# Designing a minibinder against Streptomyces DsbA

A leucine juts from a helix of the disulfide bond formation protein DsbA from Streptomyces, flanked by two isoleucines and surrounded by mostly acidic neighbours. A 67-residue minibinder is modelled against this patch.

Target sequence: MSDSSPARTEAVVLEVWCELQCPDCRTALDDVRALRARYGDRLDVRLRHFPLEKHRHAFAAAQAAEEALEQGKGWPYVEAVLGRVAELDRQGEPFLVEVARELGLDAEEFDTALIDGRHILIVDADQAEGKAIGVTGTPTYVIGGERLDGGKSQEGLRERIEEIADRLLAGQRA

Starting binder sequence: MSRRERAALEVIEQQAELIPDPEYRRLFEYFAERIRRTGRLPEDPEERRSLARAAMVYRLYKLERVL

A model of the two together, with the target as the first chain:
């Protein structure tokens, strides 16, 4: 009797469909932090863009998040903007550039990135895929093929995500 | 091919018909073939700008089709 090496365990992917003008997505970040703390490298949390049409600045904010990712501070940028949704609501795109400057990003390149179209296709593709798989609001979690709608209530969702993650990780060893 | 390359290819291949201007449609088709062959977005700055401009045109036409 001998145990197999766990060296081939792959990270479980958690997709978080959200947009940066959505206050409920701010609450999702607390769950993401807790999940990352619990699973470490065994959980790969990925942001998927789903800008809601009712939110005037959501598409621009998604482009901003992609530029921040390219400059090496994707999640710090997302967290900073979601922590200040009221400022984004009030100020719009100038606020997006100001957050980049506060984080030490190249603000001139960032400003250009918001207007020259370089991130349109990736944001648009995410939004289209989200619609195709049944995302109707934000945040929405996808893990193990299961879609969990957090837009109306986030009660119990972290626990459900943990159940699925634990099952998937255990299945890699079965 | 990375998520950015797959996303670009998907939009270009599925949505190019939304662009009535044949010059921009041809640009989309050109970039789709390049990405399909190389697995990469263009690295040349001028080509990157051309793709970005075509994406802006596509988005404008997409928004106009919303009732």
């Amino acid at each position: 009797m001998s145990d197999s090496s766990p060296a081939r365990t792959e990270a479980v992917v958690l997709e978080v469909w959200c947009e940066l003008q959505c206050p409920d997505c701010r609450t999702a970040l607390d769950d993401v932090r807790a999940l990352r703390a619990r699973y470490g490298d065994r959980l790969d949390v990925r942001l998927r863009h789903f800008p809601l049409e009712k939110h005037r600045h959501a598409f621009a904010a998604a482009q901003a998040a992609e530029e921040a990712l390219e400059q090496g501070k994707g999640w710090p940028y997302v967290e900073a903007v979601l922590g200040r949704v009221a400022e984004l609501d009030r100020q719009g795109e100038p606020f997006l550039v100001e957050v980049a400057r506060e984080l030490g990003l190249d603000a001139e390149e960032f400003d250009t990135a918001l207007i020259d179209g370089r991130h349109i296709l990736i944001v648009d593709a995410d939004q289209a895929e989200g619609k195709a798989i049944g995302v109707t609001g934000t945040p929405t979690y996808v893990i193990g093929g299961e879609r969990l709608d957090g837009g109306k209530s986030q009660e119990g969702l972290r626990e459900r995500i943990e159940e699925i993650a634990d099952r998937l990780l255990a299945g890699q060893r079965a | 091919m990375s998520r950015r390359e797959r996303a670009a290819l998907e939009v270009i291949e599925q949505q190019a018909e939304l662009i009535p201007d044949p010059e921009y449609r041809r640009l989309f088709e050109y970039f789709a073939e390049r990405i399909r062959r190389t697995g990469r977005l263009p690295e040349d700055p001028e080509e990157r700008r051309s793709l970005a401009r075509a994406a802006m045109v596509y988005r404008l036409y997409k928004l106009e089709r919303v009732l």

All structures and outcomes here come from comparing computer predictions, not from measurement.

That leucine is the target's Leu121. At the start it meets Val11 and Ile12 from the binder's first helix, and Ala55 and Tyr58 from its third. Each candidate is made from the best design so far, the incumbent, and compared with it.

1. Problem: Binder Arg4, in the first helix, forms salt bridges with target Glu66 and Glu70, hydrogen-bonds to His119 and the Arg118 backbone, and rests against Ile122. What does R4E do? Solution: The candidate ranks lower. Glu4 still touches Ile122, but loses the polar links and sits near the like-charged Glu66. Repulsion probably contributes, and a new salt bridge from binder Arg59 to target Asp124 does not compensate.

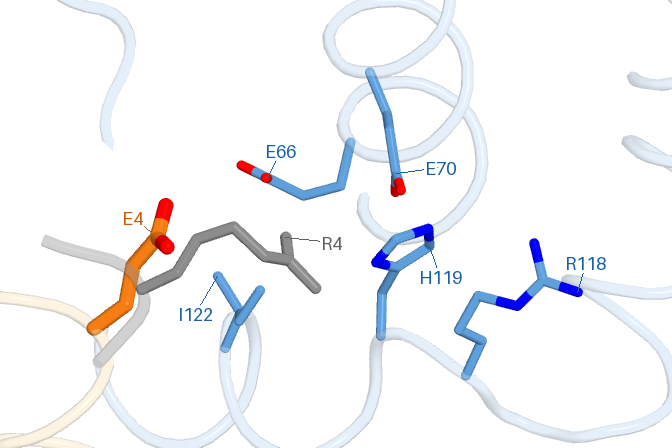
R4E, with the old side chain in gray, the new one in orange, and target Glu66, Glu70, Arg118, His119 and Ile122 in blue. Dashes in these pictures mark polar contacts in a single prediction; only those that persist from model to model count as bonds in the text.

2. Problem: How does R4K fare, placing lysine at the same position beside target Glu66 and Glu70? Solution: Computed binding goes up, and R4K is carried forward. Lys4 retains only the Glu70 salt bridge and the Ile122 contact. Positive charge seems to suit this spot, though the contacts do not explain why lysine beats arginine.

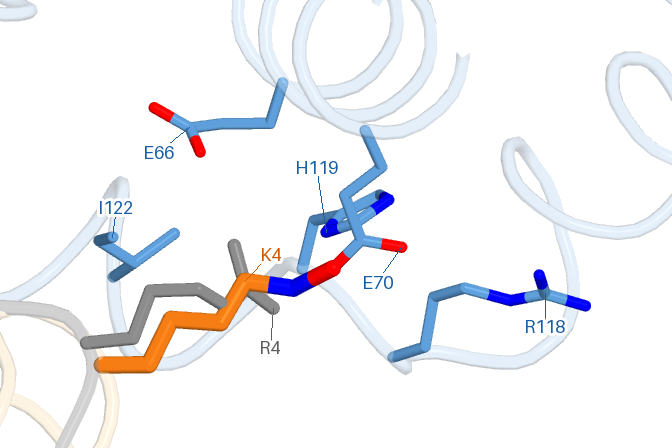
R4K beside target Glu66, Glu70, Arg118, His119 and Ile122.

3. Problem: Binder Arg59, in the third helix, lies against target Phe59 and Ile120. What follows from R59G? Solution: The candidate ranks far lower, and the binder cannot be placed reliably. Glycine has no side chain to cover those hydrophobic residues, and its flexibility may also weaken the helix.

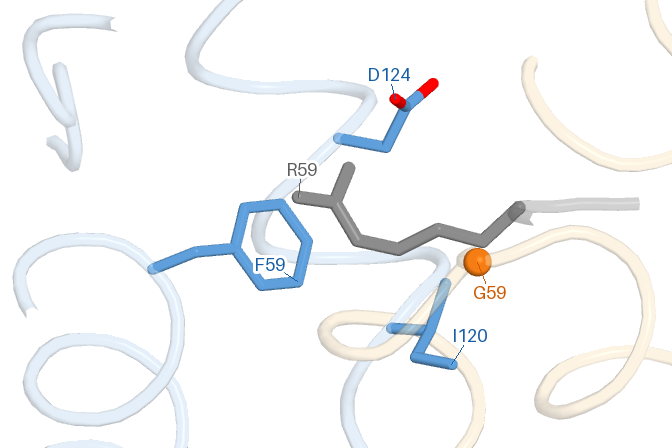
R59G laid onto the incumbent's pose, with target Phe59, Ile120 and Asp124.

4. Problem: Binder Leu51, also in the third helix, just grazes target Leu121. What is the effect of L51E? Solution: Computed binding drops steeply, leaving no dependable model of the complex. A charge may be costly at the edge of a hydrophobic patch, or the leucine may support the binder's own fold.

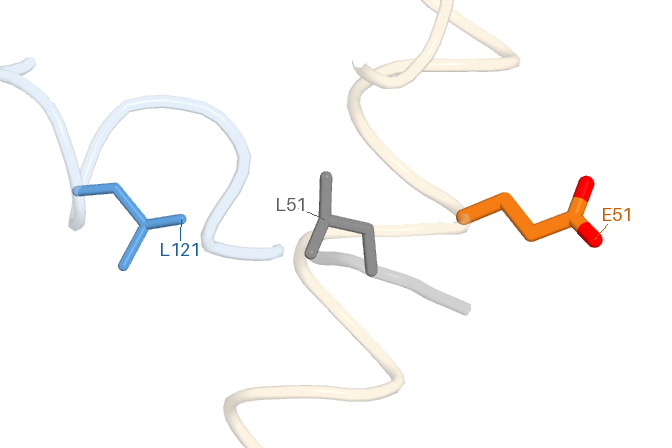
L51E laid onto the incumbent's pose, with target Leu121.

5. Problem: Binder Ala55 sits against target Ile120 and Leu121. Where does A55Y rank? Solution: Far lower, with no trustworthy placement on the target. Alanine's methyl group lets helices approach closely, and there is probably too little room here for a tyrosine ring.

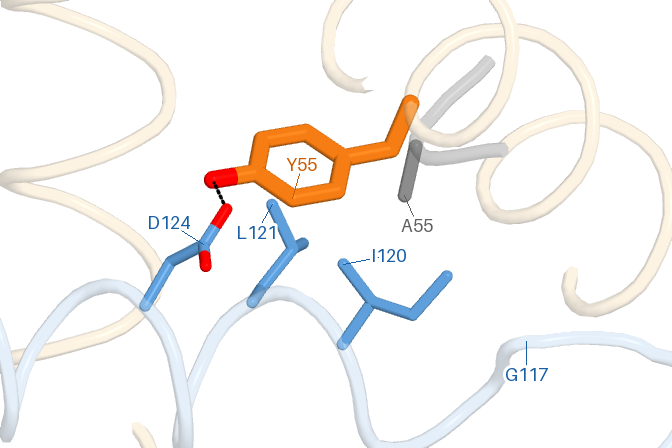
A55Y with target Gly117, Ile120, Leu121 and Asp124.

6. Problem: Binder Ala7, in the first helix, touches target Ile122. What happens with A7R? Solution: Computed binding goes down sharply, and the binder's position becomes uncertain. Despite the acidic residues nearby, a charged side chain may be a poor partner for the nonpolar surface that alanine faces.

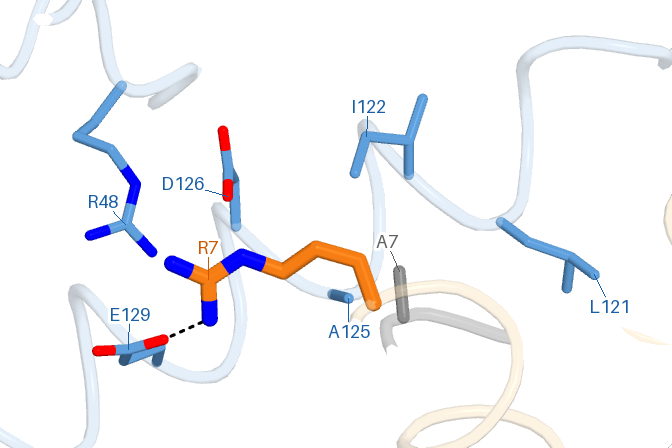
A7R among target Arg48, Leu121, Ile122, Ala125, Asp126 and Glu129.

7. Problem: Binder Ala52, in the third helix, meets Gly117 in a target loop. How does A52H compare? Solution: It ranks higher and becomes the incumbent. His52 reaches target Arg118 as well as Gly117, while binder Val11 gains contact with target Asp124. The ring likely helps by covering more of the loop.

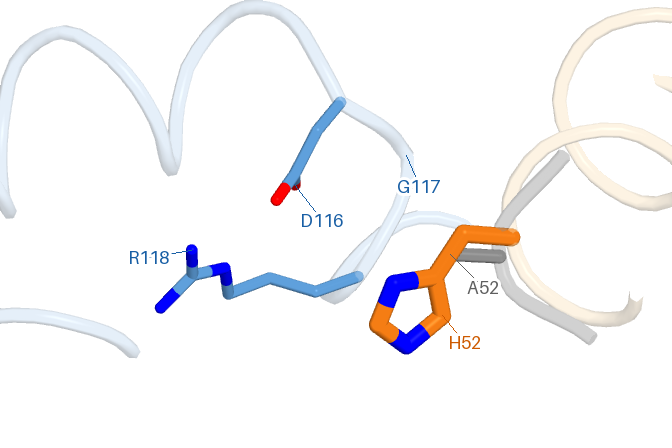
A52H beside target Asp116, Gly117 and Arg118.

8. Problem: Binder Lys4 pairs with target Glu70. With His52 in place, what does K4E do? Solution: Computed binding goes down. Glu4 leans on target Ile122, but the salt bridge is gone, which again suggests that this position favors positive charge.

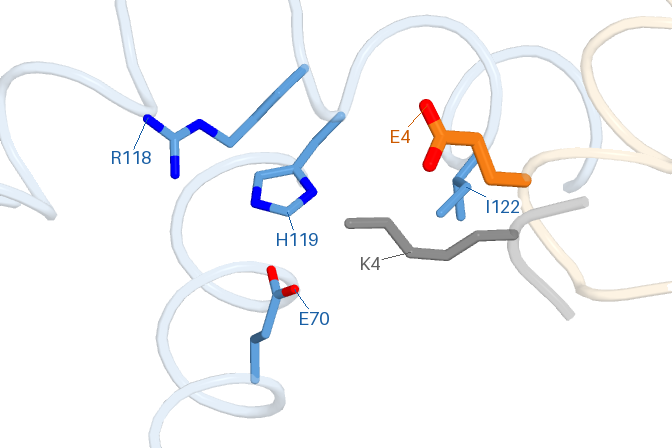
K4E with target Glu70, Arg118, His119 and Ile122.

9. Problem: Binder Glu64, late in the third helix, has no lasting contact with the target. What comes of E64L? Solution: The ranking is essentially unchanged, and the incumbent stays. Leu64 does not engage the target either, which probably explains the indifference.

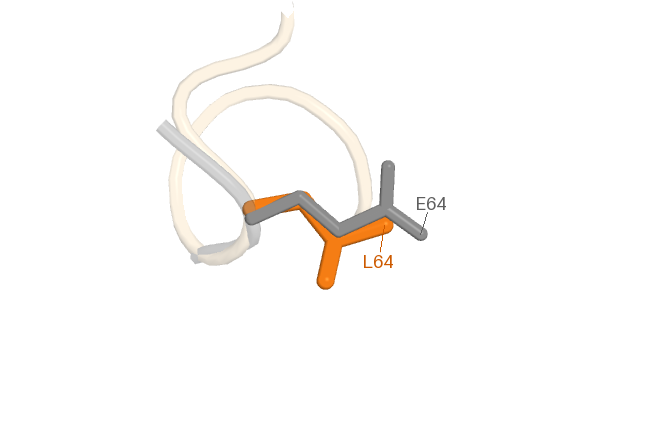
E64L, with no target residue close enough to draw.

10. Problem: Binder Ala7 still rests on target Ile122. How does A7V fare? Solution: This candidate ranks far lower. Val7 touches target Ile122 and Ala125, but binder Arg3 loses its salt bridge to target Glu66, and binder Val11 parts from target Asp124. Valine branches close to the backbone and is a poorer helix former than alanine, so it may disturb how this helix sits.

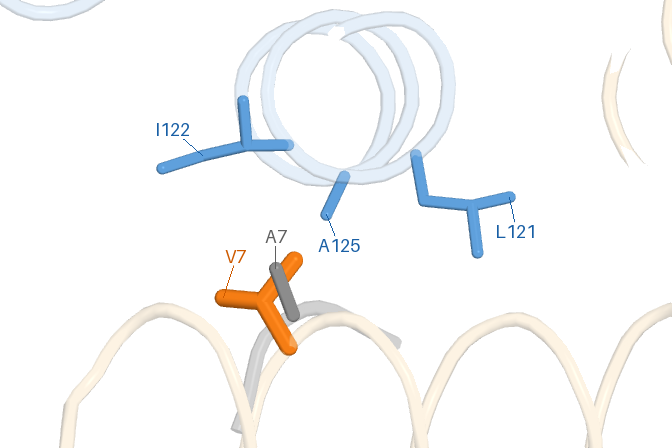
A7V against target Leu121, Ile122 and Ala125.

11. Problem: Binder Arg3 forms salt bridges with target Glu66 and Asp126 and touches Ile122, while binder His52 covers target Gly117 and Arg118. What do R3K and H52L do together? Solution: Computed binding falls a long way, and no reliable arrangement emerges. Losing arginine's reach or histidine's fit against the loop could be responsible, but the two changes cannot be separated.

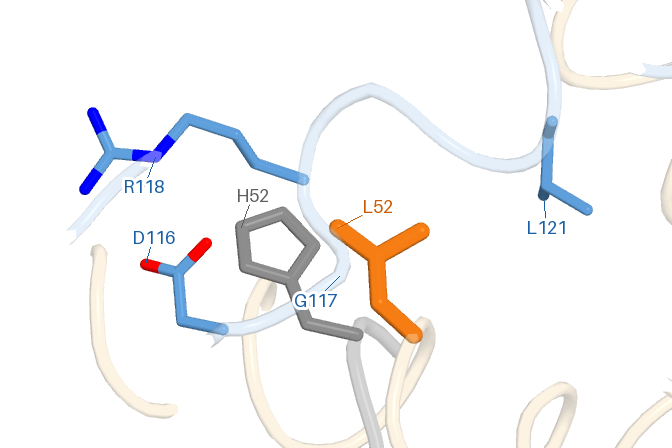
H52L laid onto the incumbent's pose, with target Asp116, Gly117, Arg118 and Leu121.

12. Problem: Binder Arg59 lies across target Phe59 and Ile120. What is the result of R59E? Solution: The candidate ranks much lower. Glu59 keeps both contacts but brings negative charge close to target Asp124, which loses its hydrogen bond with binder Tyr58. Repulsion plausibly outweighs a new hydrogen bond between binder Lys62 and target Gln127.

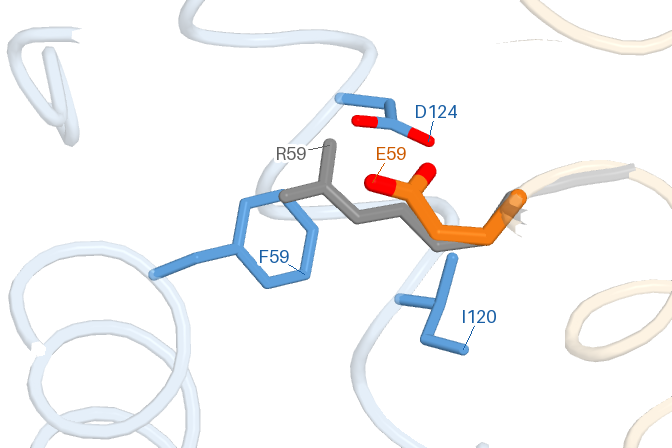
R59E with target Phe59, Ile120 and Asp124.

13. Problem: Binder Ala7 contacts target Ile122, whereas binder Arg49, in the third helix, has no regular partner on the target. What do A7W and R49E do together? Solution: Computed binding goes up, and both changes enter the incumbent. The binder shifts, with Trp7 lying over target Ala125, Ala128, Glu129 and Ala132. Binder Arg3 leaves target Glu66, Ile122 and Asp126 for salt bridges with Glu15 and Glu129, and binder Glu49 remains unengaged. The target's alanines may offer a shallow bed that suits a flat ring better than valine or arginine, though neither change can be credited alone.

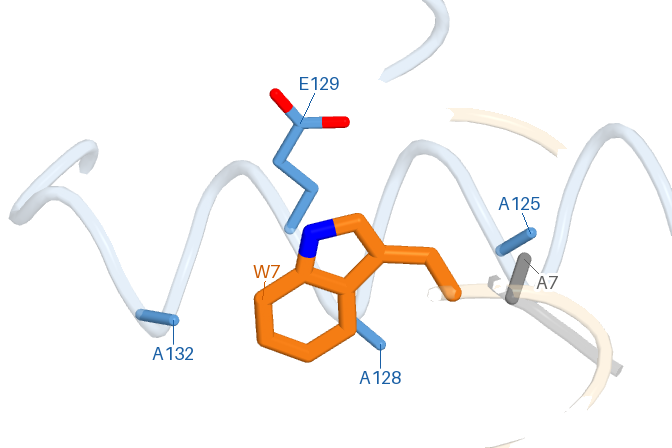
A7W, with the old binder laid onto the new pose beside target Ala125, Ala128, Glu129 and Ala132.

14. Problem: Binder Tyr61, in the third helix, makes no consistent contact with the target. Where does Y61F rank? Solution: Far below the incumbent, with the complex no longer predicted reliably. The interface contacts do not explain why removing this hydroxyl group matters.

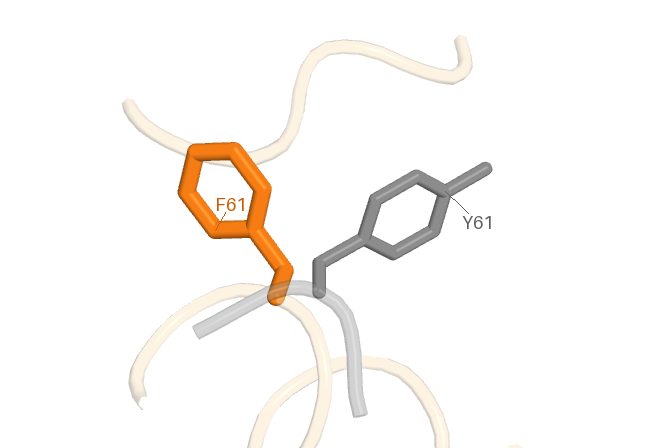
Y61F, with no target residue near enough to show.

15. Problem: In the shifted arrangement, binder Lys4 only brushes target Ile122 and Ala125. What does K4E do now? Solution: Computed binding goes down greatly, and the binder finds no convincing position. Charge acts at a distance, so the acidic surface may repel glutamate even when there is no salt bridge to break.

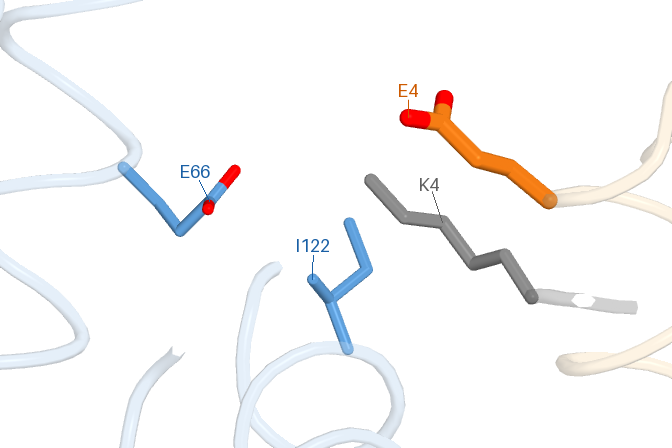
K4E with target Glu66 and Ile122.

16. Problem: Binder Arg59 remains against target Phe59 and Ile120. How does R59W compare? Solution: It ranks far lower, without a dependable docked structure. Taken with the glycine and glutamate results, this suggests that the position suits a long, flexible side chain with a positive tip, for which hydrophobic bulk is no substitute.

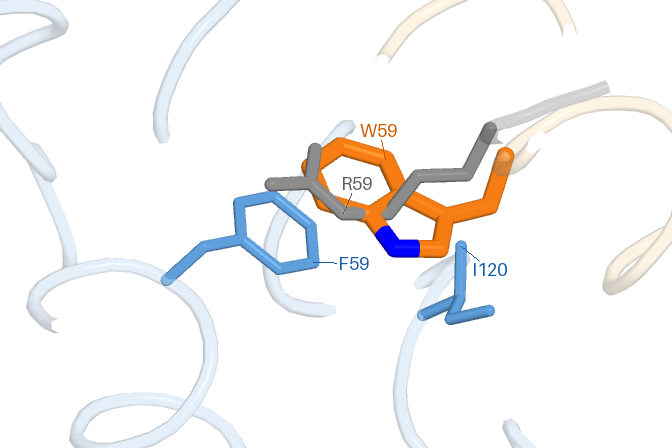
R59W beside target Phe59 and Ile120.

The best design is candidate 13, which carries R4K, A7W, R49E and A52H. It ranks far higher than the starting binder, and its interface is predicted with confidence.

Final binder sequence: MSRKERWALEVIEQQAELIPDPEYRRLFEYFAERIRRTGRLPEDPEERESLHRAAMVYRLYKLERVL

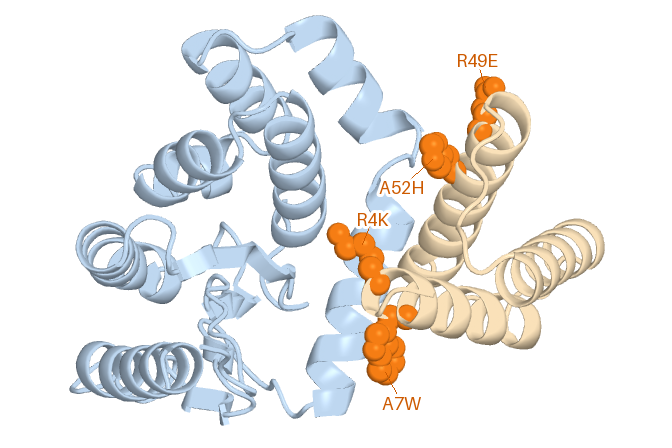
The final complex, with the target in pale blue, the binder in pale orange and the side chains that differ from the start as orange spheres.

The predictions favor a binder that surrounds target Leu121 with nonpolar side chains, here Ala8, Val11, Ile12 and Leu51. Beside them, the binder's small Ala55 fits against target Ile120, and its long Arg59 spans target Phe59 and Ile120. Rings extend the interface in both directions: binder His52 covers the target loop at Gly117 and Arg118, and binder Trp7, tested only together with Glu49, covers the target helix from Ala125 to Ala132. Positive charge suits the start of the binder's first helix, where Arg3 pairs with target glutamates and lysine is the best residue tried at position 4.

The predictions argue against glutamate at binder positions 4, 51 and 59, glycine or tryptophan at 59, tyrosine at 55, and arginine or valine at 7. They also disfavor combining R3K with H52L, and they favor keeping binder Tyr61 even though it has no steady partner on the target.